# Fitting a nanobody to the basic phospholipase A2 CoaTx-II

How can a binder grip a surface that is both oily and positively charged? This site on CoaTx-II, a basic phospholipase A2, mixes aromatic and aliphatic side chains, which favor burial, with lysines and arginines, which need water or a polar partner.

Target sequence: SLVELGKMILQETGKNAIPSYGFYGCNCGWGGRGKPKDATDRCCFVHKCCYKKLTDCDPKTDIYSYSWKNKTIICDVNNPCLKEMCECDKAVAICLRENLDTYNKKYRIYPKFLCKKPDTC

Starting nanobody (VHH): EVQLLESGGGEVQPGGSLRLSCAASGFTFSSYMMSWYRQAPGKQREWVSTINQLDTTYYAESVKGRFTISRDNAKNTLYLQMSSLRAEDTAVYYCAKLSGEWFGGRNLPDSWGQGTLVTVKP

Predicted complex (target, then binder):
């Protein structure tokens, strides 16, 4: 669920998910997809495309367990859809951490009407 | 009721400067993105500039480096400082309040002023 995603983002980046990523660019947080503005925004584009593969679970509300061991996210859930969901969330949290060096405050609350159509997933 | 009232338009020579103001009332000014748009005779209204709730600014490519959007939340007033004006900047300039960003929309205009005319002599 969004609770696990927010926790993973905090664990990997040290940033609170909603203020830092809740309205970022064209793809992070609230809204649909758009042409990514930067690497951080692209992490979120890929993450939303990852969620589109989920057929038997709801990423907004369905809860899964994961482990935080040796500063690593471990997706040890047995349900196939929840396992995929966990891996989507793990991937974006890592991607956001890896791109903190180019995080741009000008995209933190980006006007969505400025977003162009995205490429296909 | 949302009210937006533009002022500061007029005639100016090429290369000149003008400062537009927009007095806003009827909503919590600091909680919304605000924009300037313009409409030249016979053309569609086009986006000029936007300022978000954190005072981050965005500009159309045609005005970047020449125009500066700003706001004064204590006075509920939006500004557009225009410099290096060109004949193609001649238009009616409109202040716009953008829709709430927290719960939907594409941050599109939902309220407009009546406009103020800027004429840059040829």
């Amino acid at each position: 669920s969004l609770v696990e995603l927010g926790k993973m983002i905090l664990q990997e980046t040290g940033k609170n998910a909603i203020p830092s990523y809740g309205f970022y660019g064209c793809n992070c947080g609230w809204g649909g997809r758009g042409k990514p503005k930067d690497a951080t925004d692209r992490c979120c584009f890929v993450h939303k495309c990852c969620y589109k593969k989920l057929t038997d679970c709801d990423p907004k509300t369905d809860i899964y367990s994961y482990s935080w061991k040796n500063k690593t996210i471990i997706c040890d859930v047995n349900n196939p859809c929840l396992k995929e969901m966990c891996e989507c969330d793990k991937a974006v949290a890592i991607c956001l951490r890896e791109n903190l060096d180019t995080y741009n405050k000008k995209y933190r609350i980006y006007p969505k009407f400025l977003c162009k159509k995205p490429d296909t997933c | 009721e949302v009210q937006l009232l533009e002022s500061g338009g007029g005639e100016v020579q090429p290369g000149g400067s003008l400062r537009l103001s927009c007095a806003a009332s009827g909503f919590t000014f600091s909680s919304y993105m605000m924009s300037w748009y313009r409409q030249a005779p016979g053309k569609q209204r086009e986006w000029v500039s936007t300022i978000n709730q954190l005072d981050t600014t965005y500009y159309a490519e045609s005005v970047k480096g020449r125009f500066t959007i700003s706001r004064d939340n204590a006075k509920n007033t939006l500004y557009l400082q225009m410099s290096s004006l060109r004949a193609e900047d001649t238009a009616v300039y409109y202040c716009a309040k953008l829709s709430g960003e927290w719960f939907g929309g594409r941050n599109l205009p939902d309220s407009w002023g009546q406009g103020t005319l800027v004429t840059v002599k040829p």

The structures and binding effects described here are a computer model's estimates, presumably reasonable but never measured. Residues are numbered sequentially along each chain, not by an antibody scheme. Every mutation is in the binder, and each mutant is built on and compared with the baseline, the best design so far.

## CDR2 and CDR3 around the target's Pro111 and Phe113

T50D puts a carboxylate on CDR2 Thr50, which only grazes target Pro111 and Phe113. Should the binder carry T50D, its predicted affinity falls steeply. The mutant cannot be placed reliably on the target, perhaps because burying a charge beside nonpolar residues is costly.

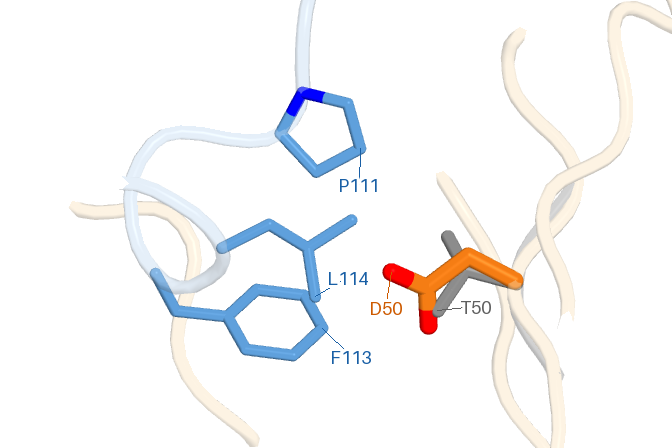
T50D laid onto the earlier pose near target Pro111, Phe113 and Leu114, with the old side chain gray, the new one orange and target residues blue. These views use one predicted model apiece and draw its polar contacts as dashes; only those that persist from model to model count as bonds in the text.

R106Y changes CDR3 Arg106, whose backbone hydrogen-bonds to that of target Phe113. This mutant's computed affinity, set against the baseline, comes out behind. Tyr106 makes no lasting contact, and a new one between binder Trp102 and target Ile109 apparently fails to compensate.

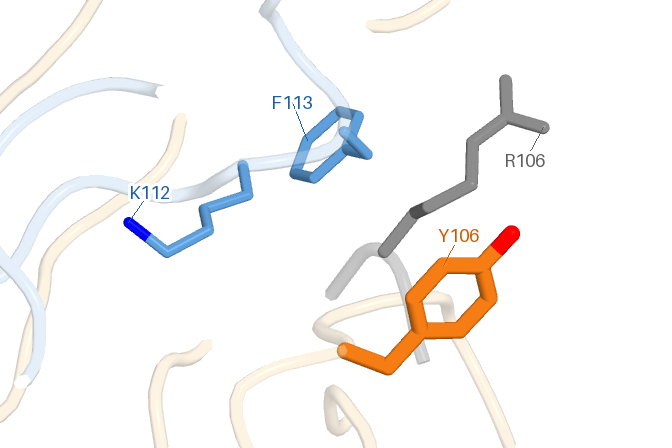
R106Y beside target Lys112 and Phe113.

## The CDRs along the target's Lys106–Leu114 stretch and aromatic patch

M33I, W102V and F103Y come together. CDR1 Met33 rests on target Ile109 and Pro111, while in CDR3, Trp102 lies against target Phe23 and Phe103 brushes target Trp30. In silico, affinity declines relative to the baseline. Ile33 only skims Pro111, Val102 loses its hold, Tyr103 still brushes Trp30, and binder Arg106 loses its backbone bond. Reduced nonpolar packing is a likely cause, though no single mutation can be blamed.

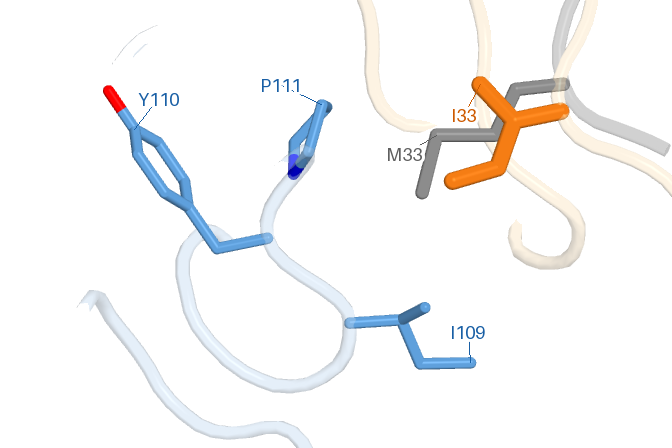
M33I with target Ile109, Tyr110 and Pro111.

Y58F removes the hydroxyl of CDR2 Tyr58, which hydrogen-bonds to the target backbone at Lys106 and Ile109 while its ring meets Tyr110, Pro111 and Leu114. With Y58F, affinity is predicted to rise. Phe58 keeps those ring contacts and leans on target Lys106, suggesting that the hydrogen bonds do not repay the cost of stripping water from the hydroxyl. Y58F joins the baseline.

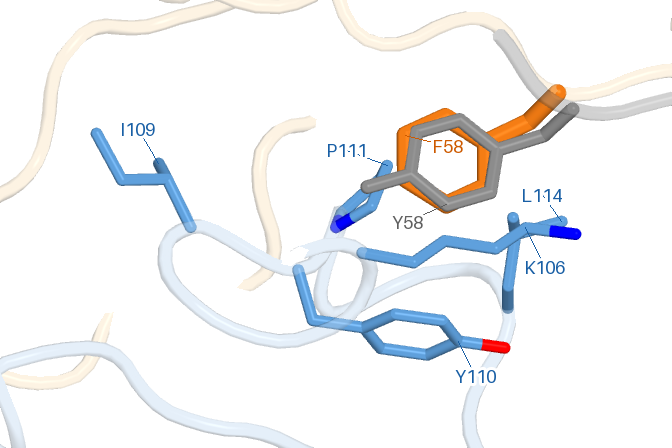
Y58F among target Lys106, Ile109, Tyr110, Pro111 and Leu114.

R106D reverses the charge of binder Arg106, the backbone partner of target Phe113. Its modelled affinity trails the baseline. The backbone bond survives, but binder Phe103 leaves target Trp30 and replaces binder Trp102 on target Phe23. The arginine may help set the shape of CDR3.

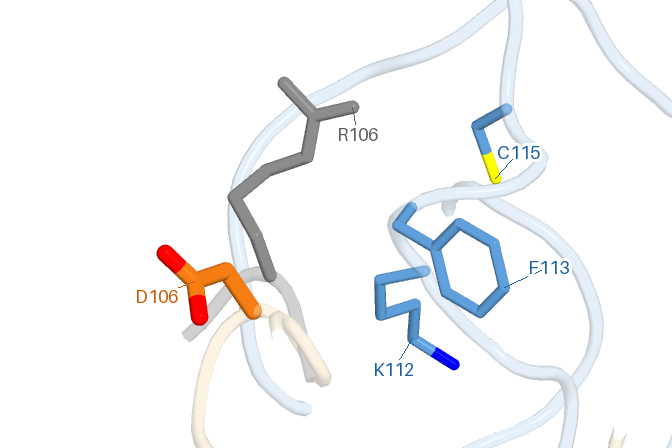
R106D near target Lys112, Phe113 and Cys115.

The next mutant combines T56V, F58Y and F103K. CDR2 Thr56 touches target Lys106, Phe58 sits among target Lys106, Tyr110, Pro111 and Leu114, and Phe103 rests on target Trp30. Computed affinity is on par with the baseline, which is kept. Val56 holds its contact, Tyr58 regains a backbone bond to Lys106, and Lys103 only grazes Trp30. Binder Glu101 and Trp102 pick up target Phe23 and Trp30, respectively, so gains and losses may cancel.

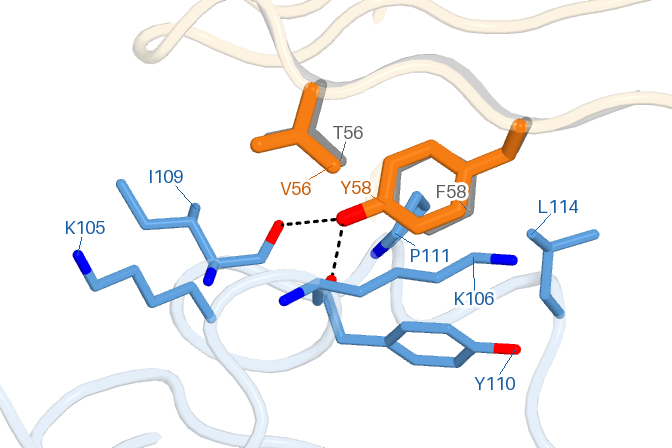
F58Y and T56V facing target Lys106, Tyr110, Pro111 and Leu114.

T56N places an amide where binder Thr56 meets target Lys106. Should the binder carry it, affinity is expected to fall. Asn56 still touches Lys106, while binder Phe103 takes over from Trp102 on target Phe23. A compact, branched side chain may fit the lysine's hydrocarbon stem better.

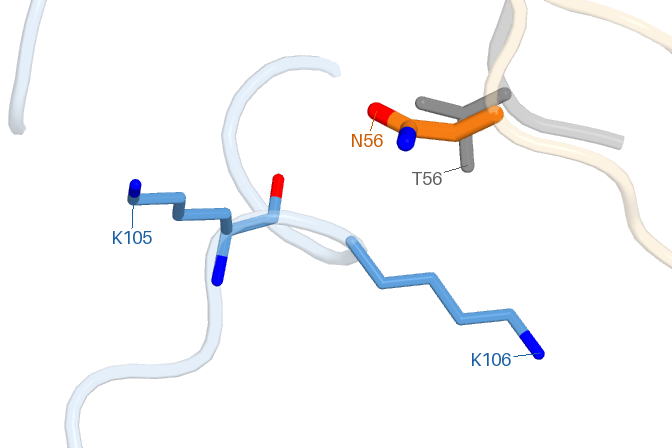
T56N beside target Lys105 and Lys106.

## The target's basic side chains

L54E introduces an acid at CDR2 Leu54, which lies against target Ile109. The mutant's predicted affinity, set against the baseline, comes out ahead. Glu54 retains that contact and forms a salt bridge with target Arg108. Glutamate probably suits this spot because its methylene groups can pack while its tip reaches the charge. L54E is carried forward.

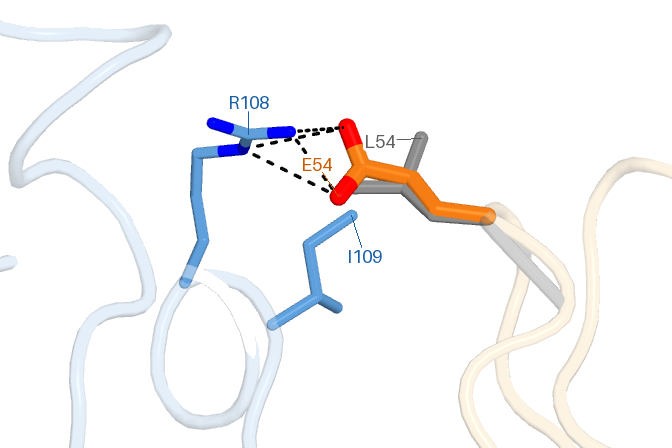
L54E with target Arg108 and Ile109.

R106D returns on this new baseline, where binder Arg106 still pairs with the backbone of target Phe113. In silico, affinity declines. Asp106 keeps the bond and binder Trp102 gains target Ile109, so the contacts do not explain the loss. A basic target evidently does not welcome an acid everywhere.

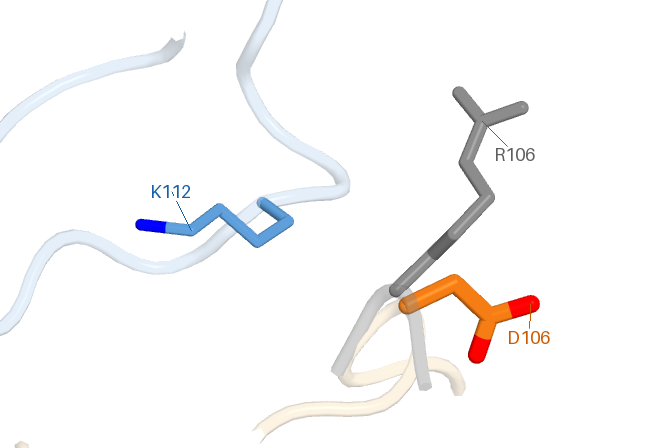
R106D near target Lys112.

T56V, now alone, swaps a hydroxyl for a methyl where binder Thr56 touches target Lys106. With this mutation, predicted affinity holds steady, and the baseline keeps threonine. Val56 makes the same contact. Taken with the asparagine result, this suggests that shape matters more here than hydrogen bonding.

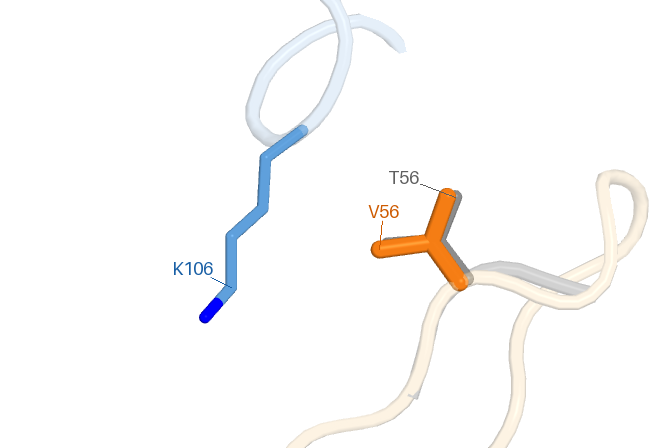
T56V against target Lys106.

## The loops facing the target's Arg108, Phe23 and Trp30

E54W, W102N and F103I alter two binder loops. Glu54 pairs with target Arg108 and touches Ile109, Trp102 rests on target Phe23, and Phe103 skims target Trp30. Modelled affinity comes out far behind the baseline. No dependable binding arrangement emerges. Losing a salt bridge and aromatic packing together is a plausible cause, but the effects cannot be separated.

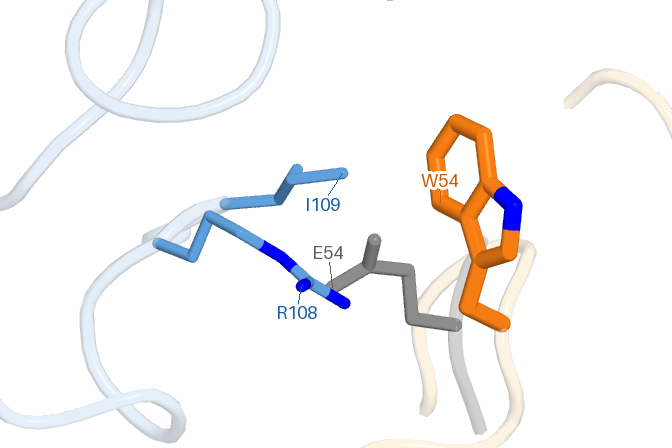
E54W near target Arg108 and Ile109.

D55S, S99G and E101I also arrive together. Neither CDR2 Asp55 nor CDR3 Ser99 consistently touches the target, while CDR3 Glu101 lies on target Phe23. In silico, affinity improves over the baseline, and all three mutations are kept. Ser55 and Gly99 remain without stable contacts, but Ile101 spans target Phe23, Trp30, Gly31 and Lys112. Binder Trp102 gains target Trp30, and binder Arg106 now bonds to the backbone of target Gly31 and lies along Lys112. A nonpolar residue probably suits this aromatic patch better than an acid, although the other two mutations may contribute through loop shape.

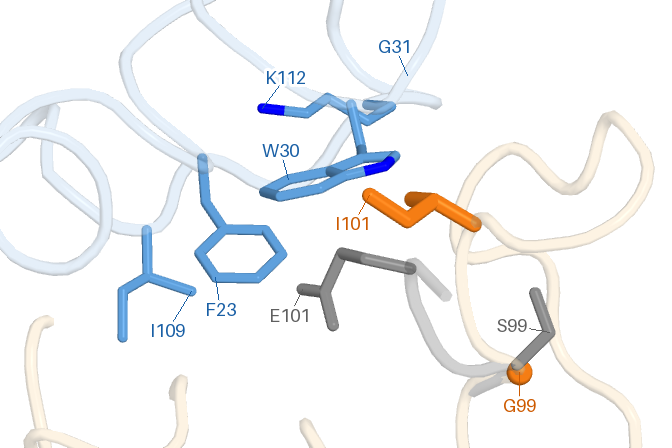
E101I and S99G with target Phe23, Trp30, Gly31, Ile109 and Lys112.

E54L, T56V and I101P replace binder Glu54, on target Arg108 and Ile109; Thr56, on target Lys106; and Ile101, on the aromatic patch. Should the binder carry all three, its affinity is expected to hold steady, so the baseline stands. Leu54 touches both partners without a salt bridge, Val56 keeps Lys106, and Pro101 retains target Phe23 and Trp30. Given glutamate's earlier advantage, proline or leucine's packing against Arg108 may be offsetting the lost charge pair.

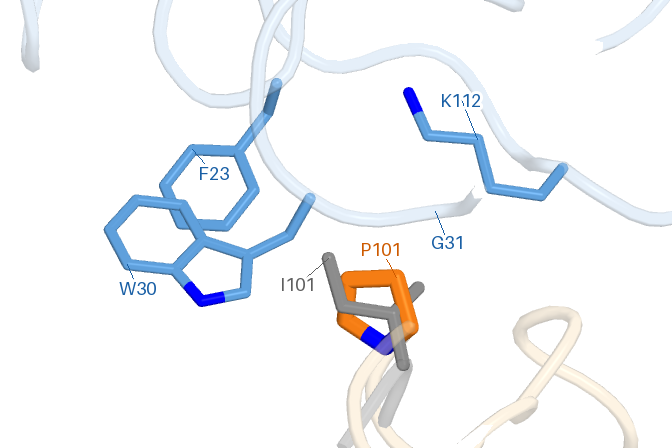
I101P beside target Phe23, Trp30, Gly31 and Lys112.

E54T shortens the binder side chain that pairs with target Arg108 and rests on Ile109. Its computed affinity comes out behind the baseline. Thr54 scarcely reaches either residue, and binder Ile101 and Arg106 both lose target Gly31. Threonine seems to offer neither glutamate's charge nor leucine's packing.

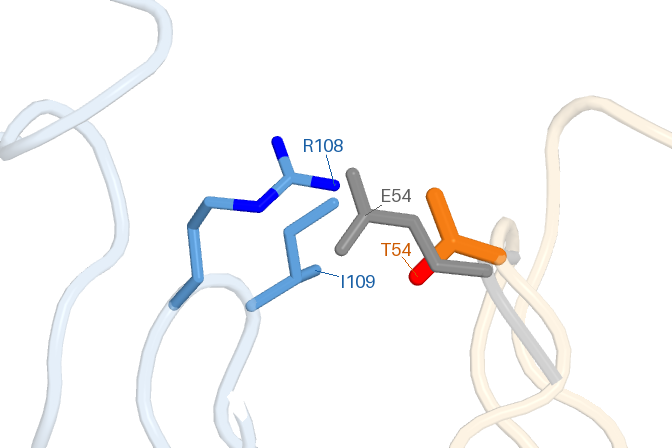
E54T with target Arg108 and Ile109.

## CDR3 around the target's Lys112

N107W enlarges binder Asn107, which touches target Pro111 and hydrogen-bonds to the backbone of Lys112. In silico, affinity drops sharply relative to the baseline. Trp107 contacts target Phe23 and Pro111 but lacks the hydrogen bond. Binder Ile101 loses target Gly31 and Lys112, and binder Trp102 loses target Trp30, suggesting that the bulky ring displaces the loop.

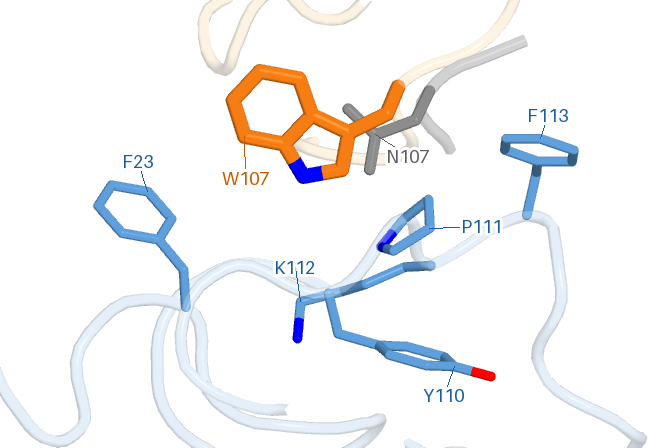
N107W among target Phe23, Tyr110, Pro111, Lys112 and Phe113.

I101G removes the binder side chain that spans target Phe23, Trp30, Gly31 and Lys112. With I101G, predicted affinity falls. Gly101 has no persistent contact, binder Trp102 leaves Trp30, and binder Arg106 loses its bonds to the Gly31 and Lys112 backbones. A side chain here probably both covers the patch and steadies its neighbors.

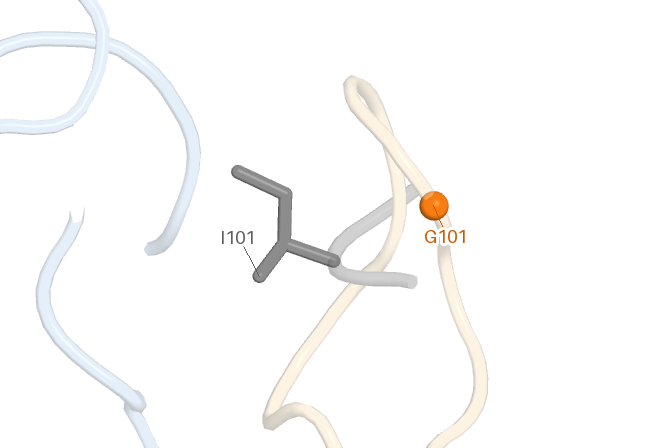
I101G, with the earlier binder laid onto the new pose and no target residue close enough to be drawn.

## The interface as a whole

The best design carries L54E, D55S, Y58F, S99G and E101I. It is predicted to bind far better than the starting nanobody, and its interface is modelled with confidence.

Final sequence: EVQLLESGGGEVQPGGSLRLSCAASGFTFSSYMMSWYRQAPGKQREWVSTINQESTTFYAESVKGRFTISRDNAKNTLYLQMSSLRAEDTAVYYCAKLGGIWFGGRNLPDSWGQGTLVTVKP

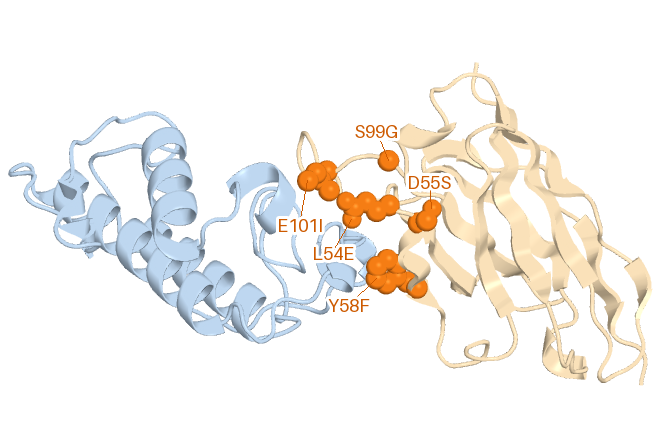
The final complex, with the target pale blue, the binder pale orange and side chains that differ from the start as orange spheres.

The predictions favor nonpolar cover over target Ile109, Tyr110, Pro111, Phe113 and Leu114, supplied by binder Met33, Trp47, Phe58, Leu98 and Leu108. In CDR2, they favor phenylalanine over tyrosine at 58, a small branched residue such as threonine or valine at 56, and glutamate at 54 to reach target Arg108.

In CDR3, they favor a nonpolar side chain at 101 against target Phe23 and Trp30, with Trp102 alongside, although isoleucine and proline at 101 and the replacements at 102 appear only in combinations. Binder Arg106 and Asn107 hydrogen-bond to the target backbone, and every replacement tried lowers predicted affinity. The changes to avoid are an acid at binder position 50 or 106, a large ring at 106 or 107, threonine at 54, asparagine at 56 and glycine at 101.